The target is the ATP synthase epsilon chain from Lawsonella.

Target sequence: MADLDVSIVSVDGSVWYGTATSVTSTTVEGEMGILYGRQPILAQMAEDGVVTVHSTDGEFLVFAVSGGFLSCTGANVIVMAEKAMPASDVSLEDVEKKLAALPEDGSGGERAQLRAQIRAAKRLAAA

Starting minibinder: SNYGKPLSLERDVKLYRAIQAVQRALDESGAPDAEFQKRRARRILDGLHRANPEIARRAVEIANQ

Predicted structure:
């Protein structure tokens, strides 16, 4: 099976790149799965989304991705996010505490970031 | 050393082209949040330009090969 060339980048720089057998992503229209050979697509990602990667070296990787875009052309998958981080860097305790402390209004973007981090960490733990 | 760097340039060019495709799609969009998404795309592009100031020129050069 041919491999995907995956890049995950944020405003602050590269988050991860490598080769993968599959990628999943949370888009505004639902969860999308990407294998080699799919038709080209450009999608808007959810504000509190998760990206998963099955790497060619056998690792399952999970990323919290807060708002952005996904491009798939040929074997190339590019996730372009305002904020992104590996699930393995998430402290669930710290994130849940921070989310609980946020004001109910006026924090929509930060709330979505924290939800993405919680969802990514839980997805990684369930694997 | 150039450890990993050939893939890094090609990766940056692909990213640049993908951001341009996003910007074109958003310019054509009638969605209510299109202006917000355009600002987001611009911030991502600005990040790429900070990391690789020559990227627009390099992308044109590669397209002409």
């Amino acid at each position: 099976m041919a491999d995907l060339d995956v890049s995950i980048v944020s405003v602050d720089g590269s988050v991860w790149y490598g080769t993968a057998t599959s990628v999943t992503s949370t888009t505004v229209e639902g969860e999308m799965g990407i294998l080699y050979g799919r038709q080209p697509i450009l999608a808007q990602m959810a504000e509190d989304g998760v990206v998963t990667v099955h790497s060619t070296d056998g690792e399952f990787l999970v990323f919290a991705v807060s708002g952005g875009f996904l491009s798939c052309t040929g074997a190339n998958v590019i996730v372009m996010a305002e904020k992104a981080m590996p699930a393995s860097d998430v402290s669930l305790e710290d994130v849940e505490k921070k989310l609980a402390a946020l004001p109910e209004d006026g924090s929509g973007g930060e709330r979505a970031q924290l939800r993405a981090q919680i969802r990514a960490a839980k997805r990684l733990a369930a694997a | 050393s150039n450890y990993g760097k050939p893939l890094s340039l090609e990766r940056d060019v692909k990213l640049y082209r993908a951001i341009q495709a996003v910007q074109r799609a958003l310019d054509e969009s009638g969605a209510p949040d299109a202006e917000f998404q355009k600002r987001r795309a611009r911030r991502i592009l600005d990040g790429l330009h900070r990391a690789n100031p020559e990227i627009a020129r390099r992308a044109v050069e590669i397209a002409n090969q």

Every structure and binding outcome here is a computed prediction, and none has been tested by experiment.

## Trial 1: Position 37

We begin by swapping the binder's Gln37 to Arg. The glutamine, in helix 2, rests against the target's Gln44 and Phe69. This is predicted to weaken binding greatly, so the starting design remains the current lead. The variant has no reliable docked structure, and we can only suspect that a long, charged side chain fits poorly here.

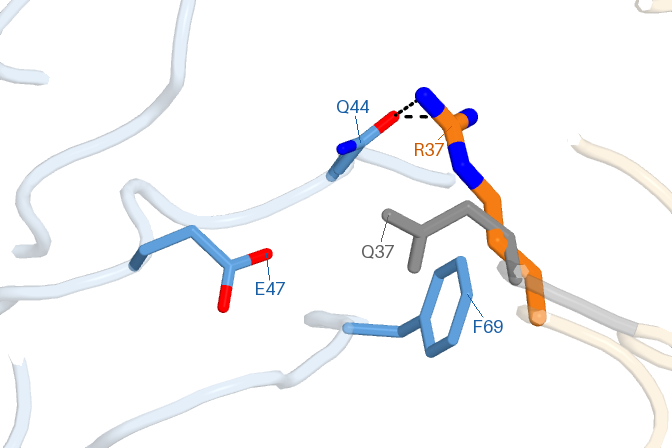
Gln37 to Arg near target Gln44, Glu47 and Phe69, with the old side chain gray, the new one orange and target residues blue. Only one of the repeated predictions is pictured each time, with dashes for its possible hydrogen bonds; the text goes by what most predictions agree on, which may be fewer bonds.

## Trial 2: Positions 26, 40 and 50

Now take Leu26 to Met, Arg40 to Trp and Arg50 to Lys. Leu26 touches the target's Phe69, Arg40 forms salt bridges with its Glu47 and Glu82, and Arg50 hydrogen-bonds to its Val11 backbone. We expect a far weaker binder. It cannot be placed with confidence. Tryptophan cannot make those salt bridges, a plausible cause, though any of the swaps could contribute.

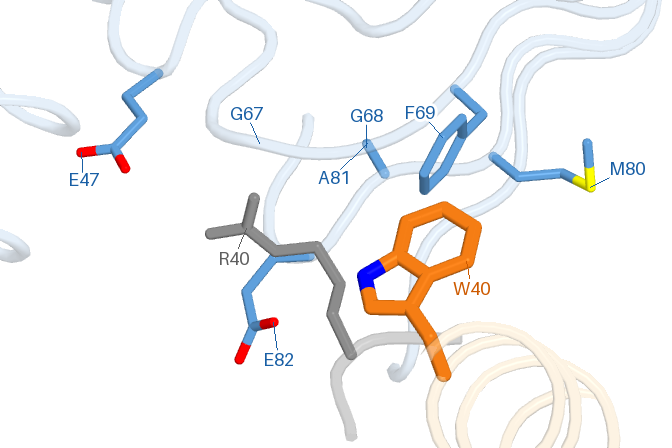
Arg40 to Trp near target Glu47, Phe69 and Glu82.

## Trial 3: Position 44

The binder's Ile44, in helix 2, lies against target Phe69, Met80 and Ala81. We swap Ile44 to Val. Predicted binding hardly changes, and the current lead stays. Valine gives up Phe69 but keeps the other two, apparently enough nonpolar contact.

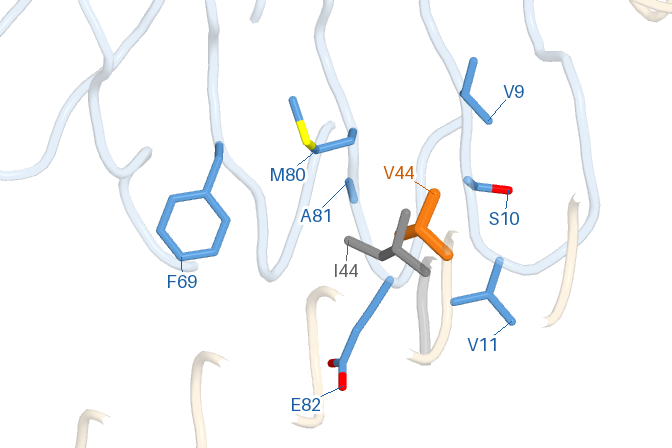
Ile44 to Val beside target Phe69, Met80 and Ala81.

## Trial 4: Positions 21, 22 and 44

Here Ile44 to Val joins Ala21 to Ile and Val22 to Met, both in helix 1. Ala21 grazes target Leu42, while Val22 sits against target Leu42, Phe69 and Met80. Together they are predicted to weaken binding sharply. Met22 keeps those partners, Ile21 has no lasting contact, and Val44 only skims the surface. Since valine alone is tolerated, the larger helix 1 residues may be disturbing the fit.

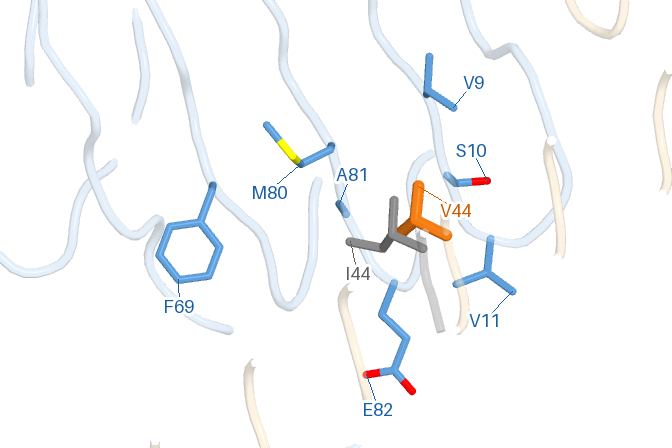
Ile44 to Val with target Val9, Val11, Met80 and Ala81.

## Trial 5: Positions 15, 37 and 45

Next come Leu15 to Val, Gln37 to Leu and Leu45 to Glu. Leu15, in helix 1, touches target Val9 and Met80, Gln37 touches target Gln44 and Phe69, and Leu45 has no regular partner. The variant is expected to bind about as well as the current lead, which stays. Val15 trades Met80 for the target's Ile78, and Leu37 keeps both neighbors, so nonpolar contact seems rearranged rather than lost.

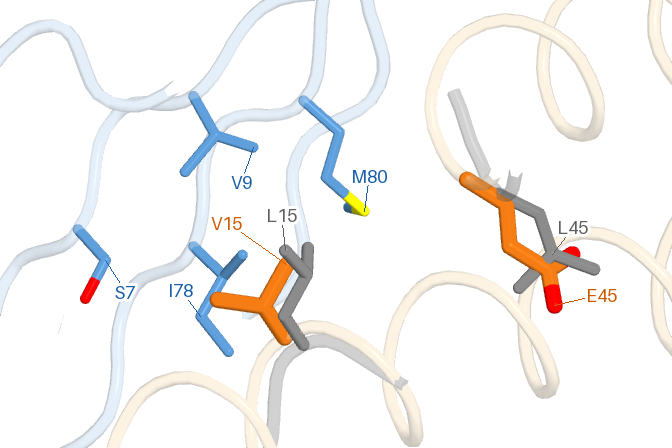
Leu15 to Val and Leu45 to Glu, with target Val9, Ile78 and Met80.

## Trial 6: Positions 14, 15 and 43

Consider Lys14 to Leu, Leu15 to Asn and Arg43 to Lys. On the target, Lys14 has a salt bridge to Asp5 and a hydrogen bond to Asn76, Leu15 meets Val9 and Met80, and Arg43 pairs with Glu82. The set is predicted to weaken binding. Lys43 preserves its salt bridge, but Leu14 and Asn15 make only glancing contact. A polar asparagine on a greasy patch is one possible culprit.

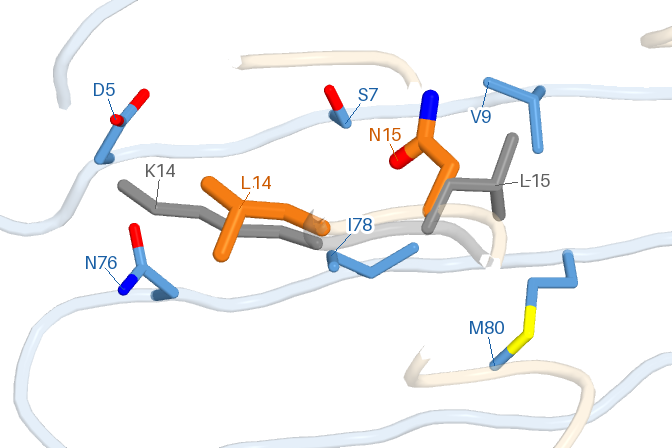
Leu15 to Asn and Lys14 to Leu near target Asp5, Val9, Asn76 and Ile78.

## Trial 7: Positions 15, 21 and 47

This trial swaps Leu15 to Met, Ala21 to Glu and Gly47 to Thr. Leu15 covers target Val9 and Met80, while Ala21 and Gly47 just brush target Leu42 and Val11, respectively. A much weaker binder is expected. Met15 reaches the target's Val9 and Ile78, Glu21 stays marginal, and Thr47 adds hydrogen bonds to the target backbone at Ser10 and Val11. Yet the binder's Ile44 loses target Phe69, so perhaps the new contacts come with a displaced helix 2.

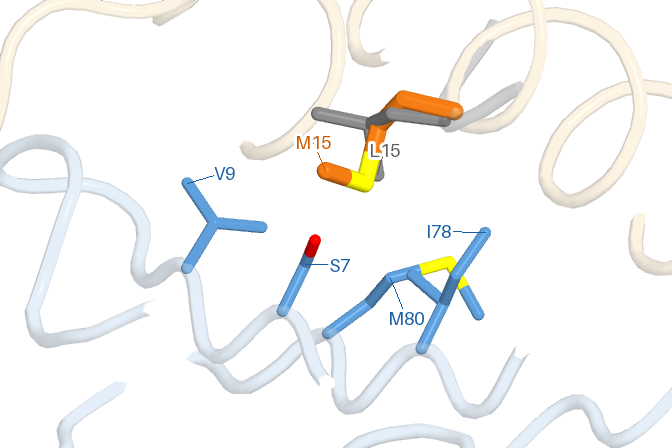
Leu15 to Met beside target Val9, Ile78 and Met80.

## Trial 8: Position 33

The binder's Asp33, in a loop, makes only slight contact with target Gln44. Swapping Asp33 to Ser is predicted to weaken binding severely. Serine has no consistent target contact, but so small a loss does not explain the result. The aspartate may help stabilize the start of helix 2.

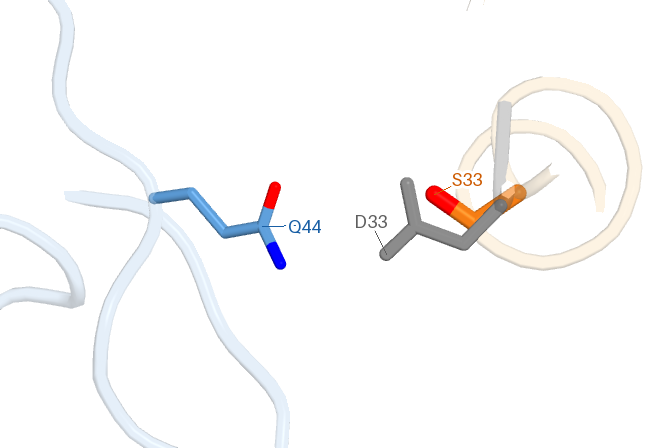
Asp33 to Ser near target Gln44.

## Trial 9: Position 14

Now we make Lys14 to Leu alone, replacing the helix 1 residue that bonds with target Asp5 and Asn76. The swap is predicted to strengthen binding, and this variant becomes the current lead. Leucine simply leans on Asn76, so the contacts offer no clear explanation. Exposed salt bridges can be worth little, and leucine may steady the helix. Trial 6's loss therefore probably involves its other swaps.

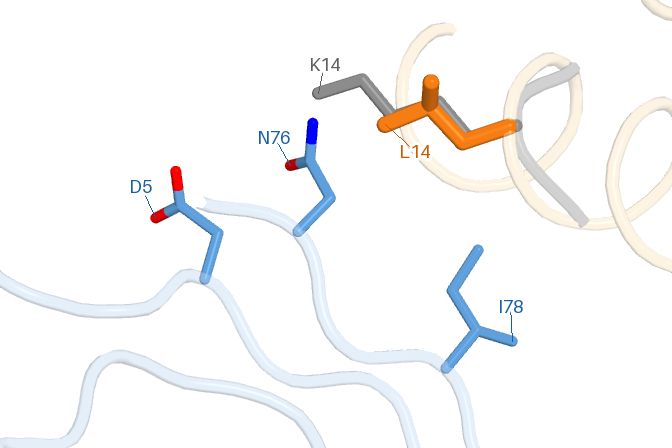
Lys14 to Leu with target Asp5, Asn76 and Ile78.

## Trial 10: Positions 7, 11 and 43

With Leu14 carried forward, we try Leu7 to Met, Arg11 to Met and Arg43 to His. Leu7, in the opening loop, touches target Val9, Ser14 and Tyr17. Arg11 hydrogen-bonds to the target's Ser7 and Val6 backbone, and Arg43 pairs with its Glu82. This is expected to be a far weaker binder. Met7 holds only loosely, Met11 just rests on Ser7, and His43 meets target Val11 instead of Glu82. Losing polar anchors on both helices probably contributes.

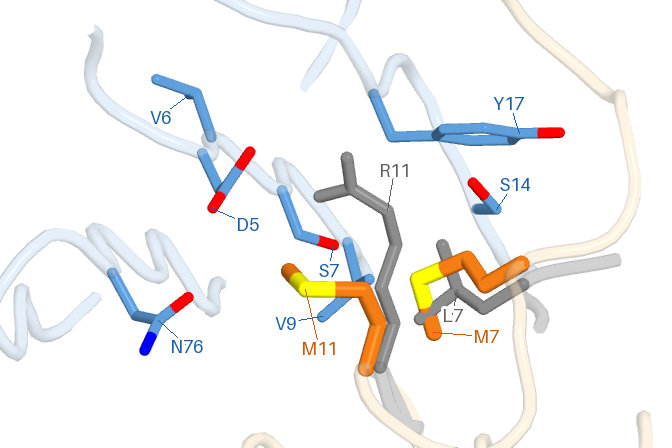
Arg11 to Met and Leu7 to Met near target Val6, Ser7, Val9 and Tyr17.

## Trial 11: Positions 2, 7 and 15

Our swaps are Asn2 to Leu, Leu7 to Ile and Leu15 to Tyr. Asn2 lies on target Trp16 and hydrogen-bonds to the target's Tyr17 backbone. Leu7 touches target Val9, Ser14 and Tyr17, and Leu15 touches target Val9 and Met80. The prediction is much weaker binding. Tyr15 gains a hydrogen bond to target Ser7, but Leu2 and Ile7 lose their hold, and the binder's Tyr3 and Lys5 shed contacts too. The opening loop appears to loosen.

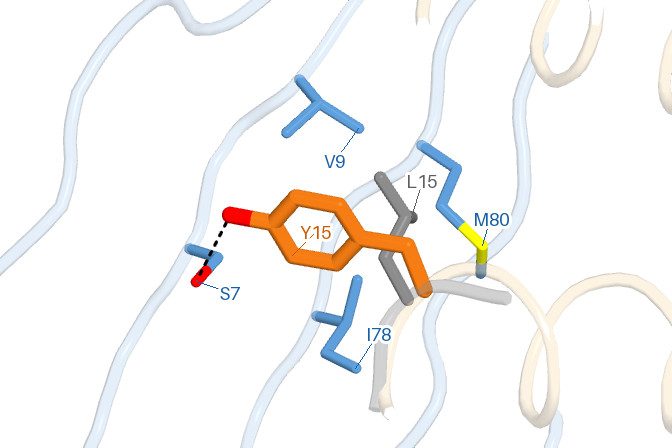
Leu15 to Tyr beside target Ser7, Val9 and Ile78.

## Trial 12: Position 15

Take Leu15 to Val by itself, at the contact with target Val9 and Met80. Binding is predicted to stay about level, so the current lead is kept. Valine touches the target's Val9 and Ile78, while the binder's Ala18, Ile19 and Leu48 gain contacts, probably compensating for the shorter side chain.

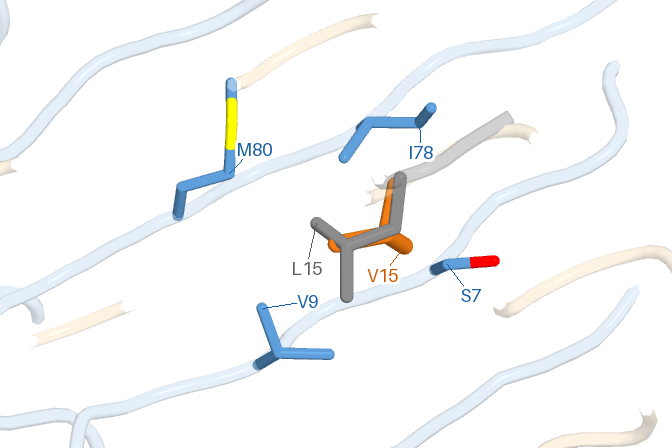
Leu15 to Val with target Val9, Ile78 and Met80.

## Trial 13: Position 47

Gly47, in the binder's helix 2, sits just within reach of target Val11. We swap Gly47 to Phe. Expect a far weaker binder. No trustworthy complex emerges. The helix probably passes too close to the target to admit a ring, which would also fit the result with threonine in trial 7.

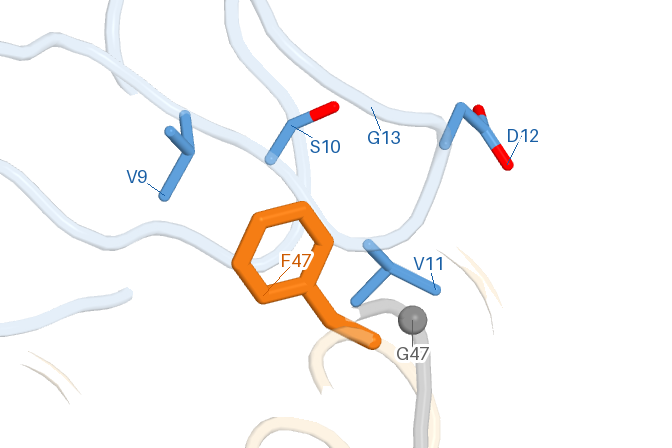
Gly47 to Phe, laid onto the earlier design's pose, near target Ser10, Val11 and Gly13.

## Trial 14: Position 11

Here we reverse a charge with Arg11 to Glu. The arginine, in helix 1, hydrogen-bonds to the target's Ser7 and Val6 backbone and lies against its Tyr17. The reversal is predicted to weaken binding. Glutamate only grazes Ser7 and Tyr17. It cannot donate the same hydrogen bonds, and the target's nearby Asp5 may repel it.

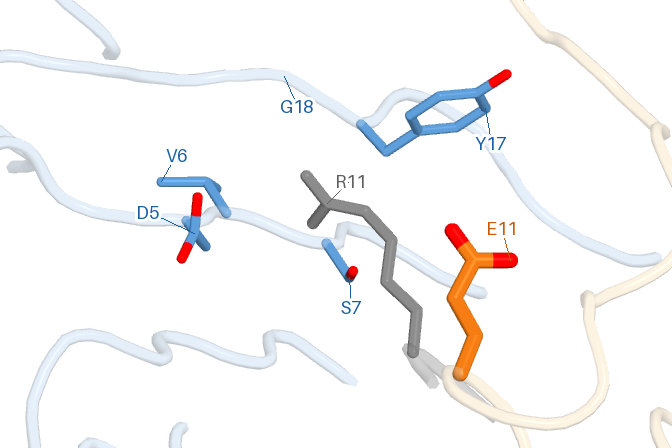
Arg11 to Glu near target Asp5, Val6, Ser7 and Tyr17.

## Trial 15: Positions 2, 3 and 40

Next are Asn2 to Leu, Tyr3 to Leu and Arg40 to Gln. On the target, Asn2 holds Trp16 and Tyr17, Tyr3 touches Val15 and Pro86, and Arg40 bridges Glu47 and Glu82. The combination is expected to be a much weaker binder. Its placement is too uncertain to read contacts from. Both the altered loop and the missing positive charge are reasonable suspects.

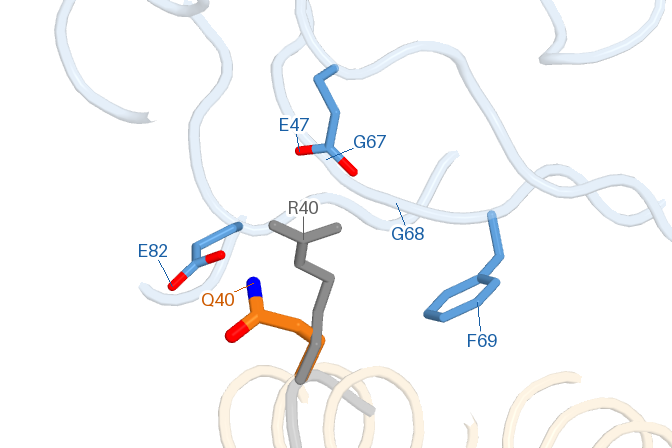
Arg40 to Gln, laid onto the earlier design's pose, near target Glu47, Phe69 and Glu82.

## Trial 16: Positions 15, 19 and 55

Now combine Leu15 to Val, Ile19 to Phe and Ile55 to Thr. Leu15 touches target Val9 and Met80, Ile19 in helix 1 brushes that methionine, and Ile55 in helix 3 has no regular target contact. These swaps are predicted to strengthen binding, and all three enter the current lead. Val15 meets target Val9 and Ile78, Phe19 settles against Met80, and Thr55 stays off the interface. Aromatic rings pair well with methionine, though this trial cannot assign the credit.

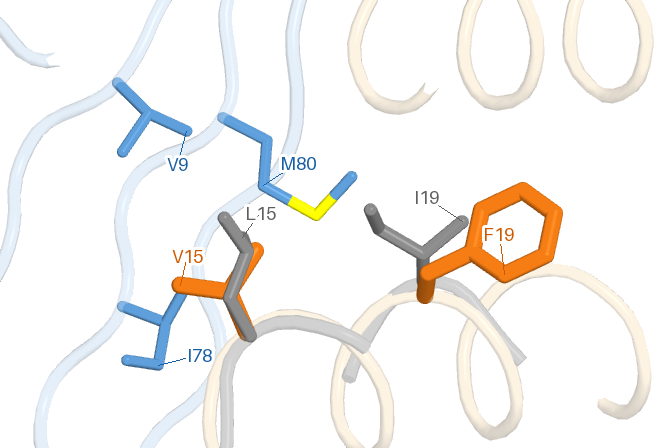
Leu15 to Val and Ile19 to Phe with target Val9, Ile78 and Met80.

## Trial 17: Position 38

The binder's Lys38, in helix 2, has no persistent target partner. Swapping Lys38 to Arg leaves predicted binding essentially unchanged, and the current lead stands. Arginine finds no partner either, as we might expect for a like-charged swap off the interface. Meanwhile, contact with target Met80 passes from the binder's Phe19 to its Val15.

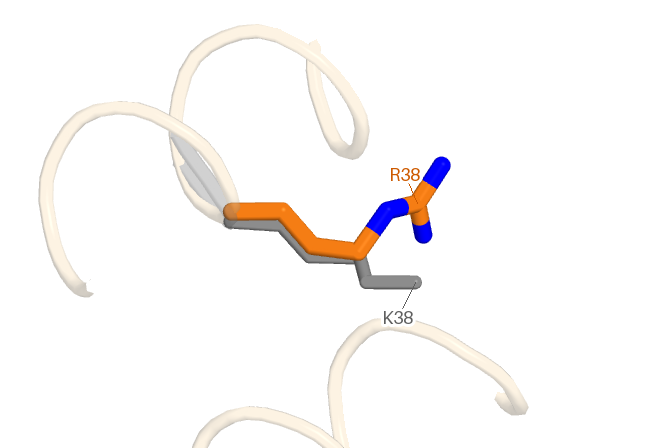
Lys38 to Arg, with no target residue close enough to draw.

## Trial 18: Position 19

We swap Phe19 to Ile, removing the ring that rests on target Met80. The result is expected to be a weaker binder. Isoleucine still reaches Met80, but the binder's Ala41 loses target Phe69, and its Ile44 loses target Ser10 and Glu82. This isolates a contribution from Phe19, perhaps through seating both helices rather than through one contact.

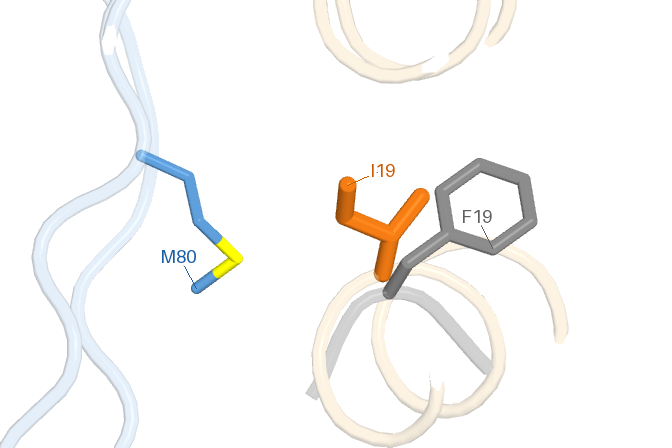
Phe19 to Ile beside target Met80.

## Trial 19: Positions 11, 19 and 44

Here Phe19 to Ile comes with Arg11 to Gln and Ile44 to Phe. Phe19 meets target Met80, Arg11 bonds with target Asp5, Val6 and Ser7, and Ile44 nestles among target residues including Val11, Phe69 and Met80. The trio is predicted to weaken binding, so the current lead holds. Gln11 keeps only target Tyr17, Ile19 skims Met80, and Phe44 loses Phe69. The swap at 19 already costs something alone, so the others' share is unclear.

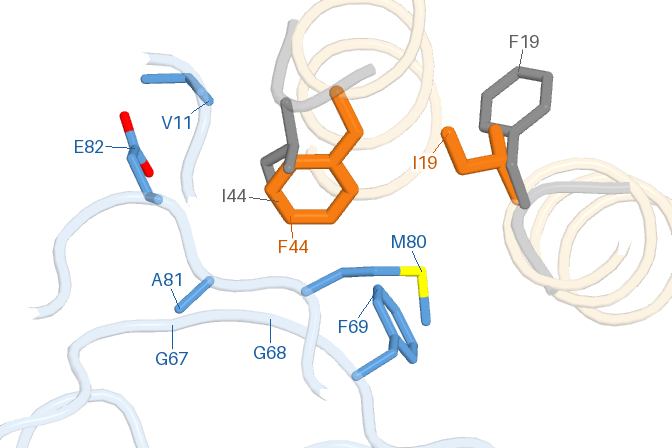
Ile44 to Phe and Phe19 to Ile near target Val11, Phe69 and Met80.

## What this target wants

The best design overall comes from trial 16 and carries Lys14 to Leu, Leu15 to Val, Ile19 to Phe and Ile55 to Thr. It is expected to be a far stronger binder than the start, and its interface is modelled with confidence.

Final sequence: SNYGKPLSLERDVLVYRAFQAVQRALDESGAPDAEFQKRRARRILDGLHRANPETARRAVEIANQ

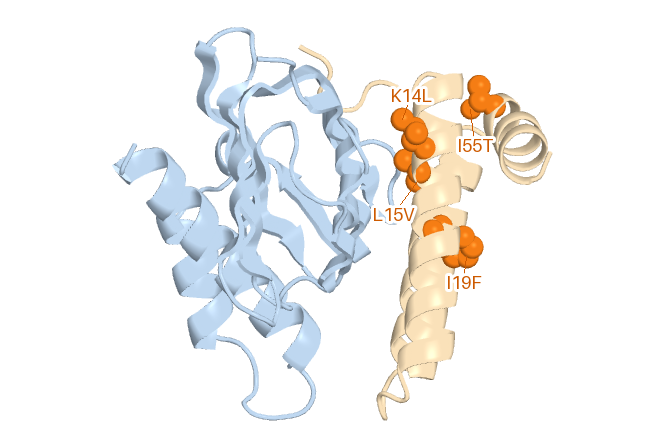
The final complex, with the target pale blue, the binder pale orange and side chains that differ from the start as orange spheres.

The predictions favor nonpolar side chains over the target's Val9, Leu42, Phe69, Ile78 and Met80. On the binder, that means Leu or Val at 15, Phe at 19, and compact residues such as Val22 and Ile44. Leucine is also preferred to lysine at 14, beside target Asn76.

Around that patch, they favor the binder's Arg11 facing target Asp5, Val6 and Ser7. Arg40 and Arg43 facing the target's glutamates also look worth keeping, as do Asn2, Tyr3 and Leu7 along its strand around Trp16 and Tyr17, although these are changed only in groups.

They argue against bulk at the binder's Gly47, arginine at 37, glutamate at 11 and serine in place of Asp33, even though that aspartate scarcely meets the target.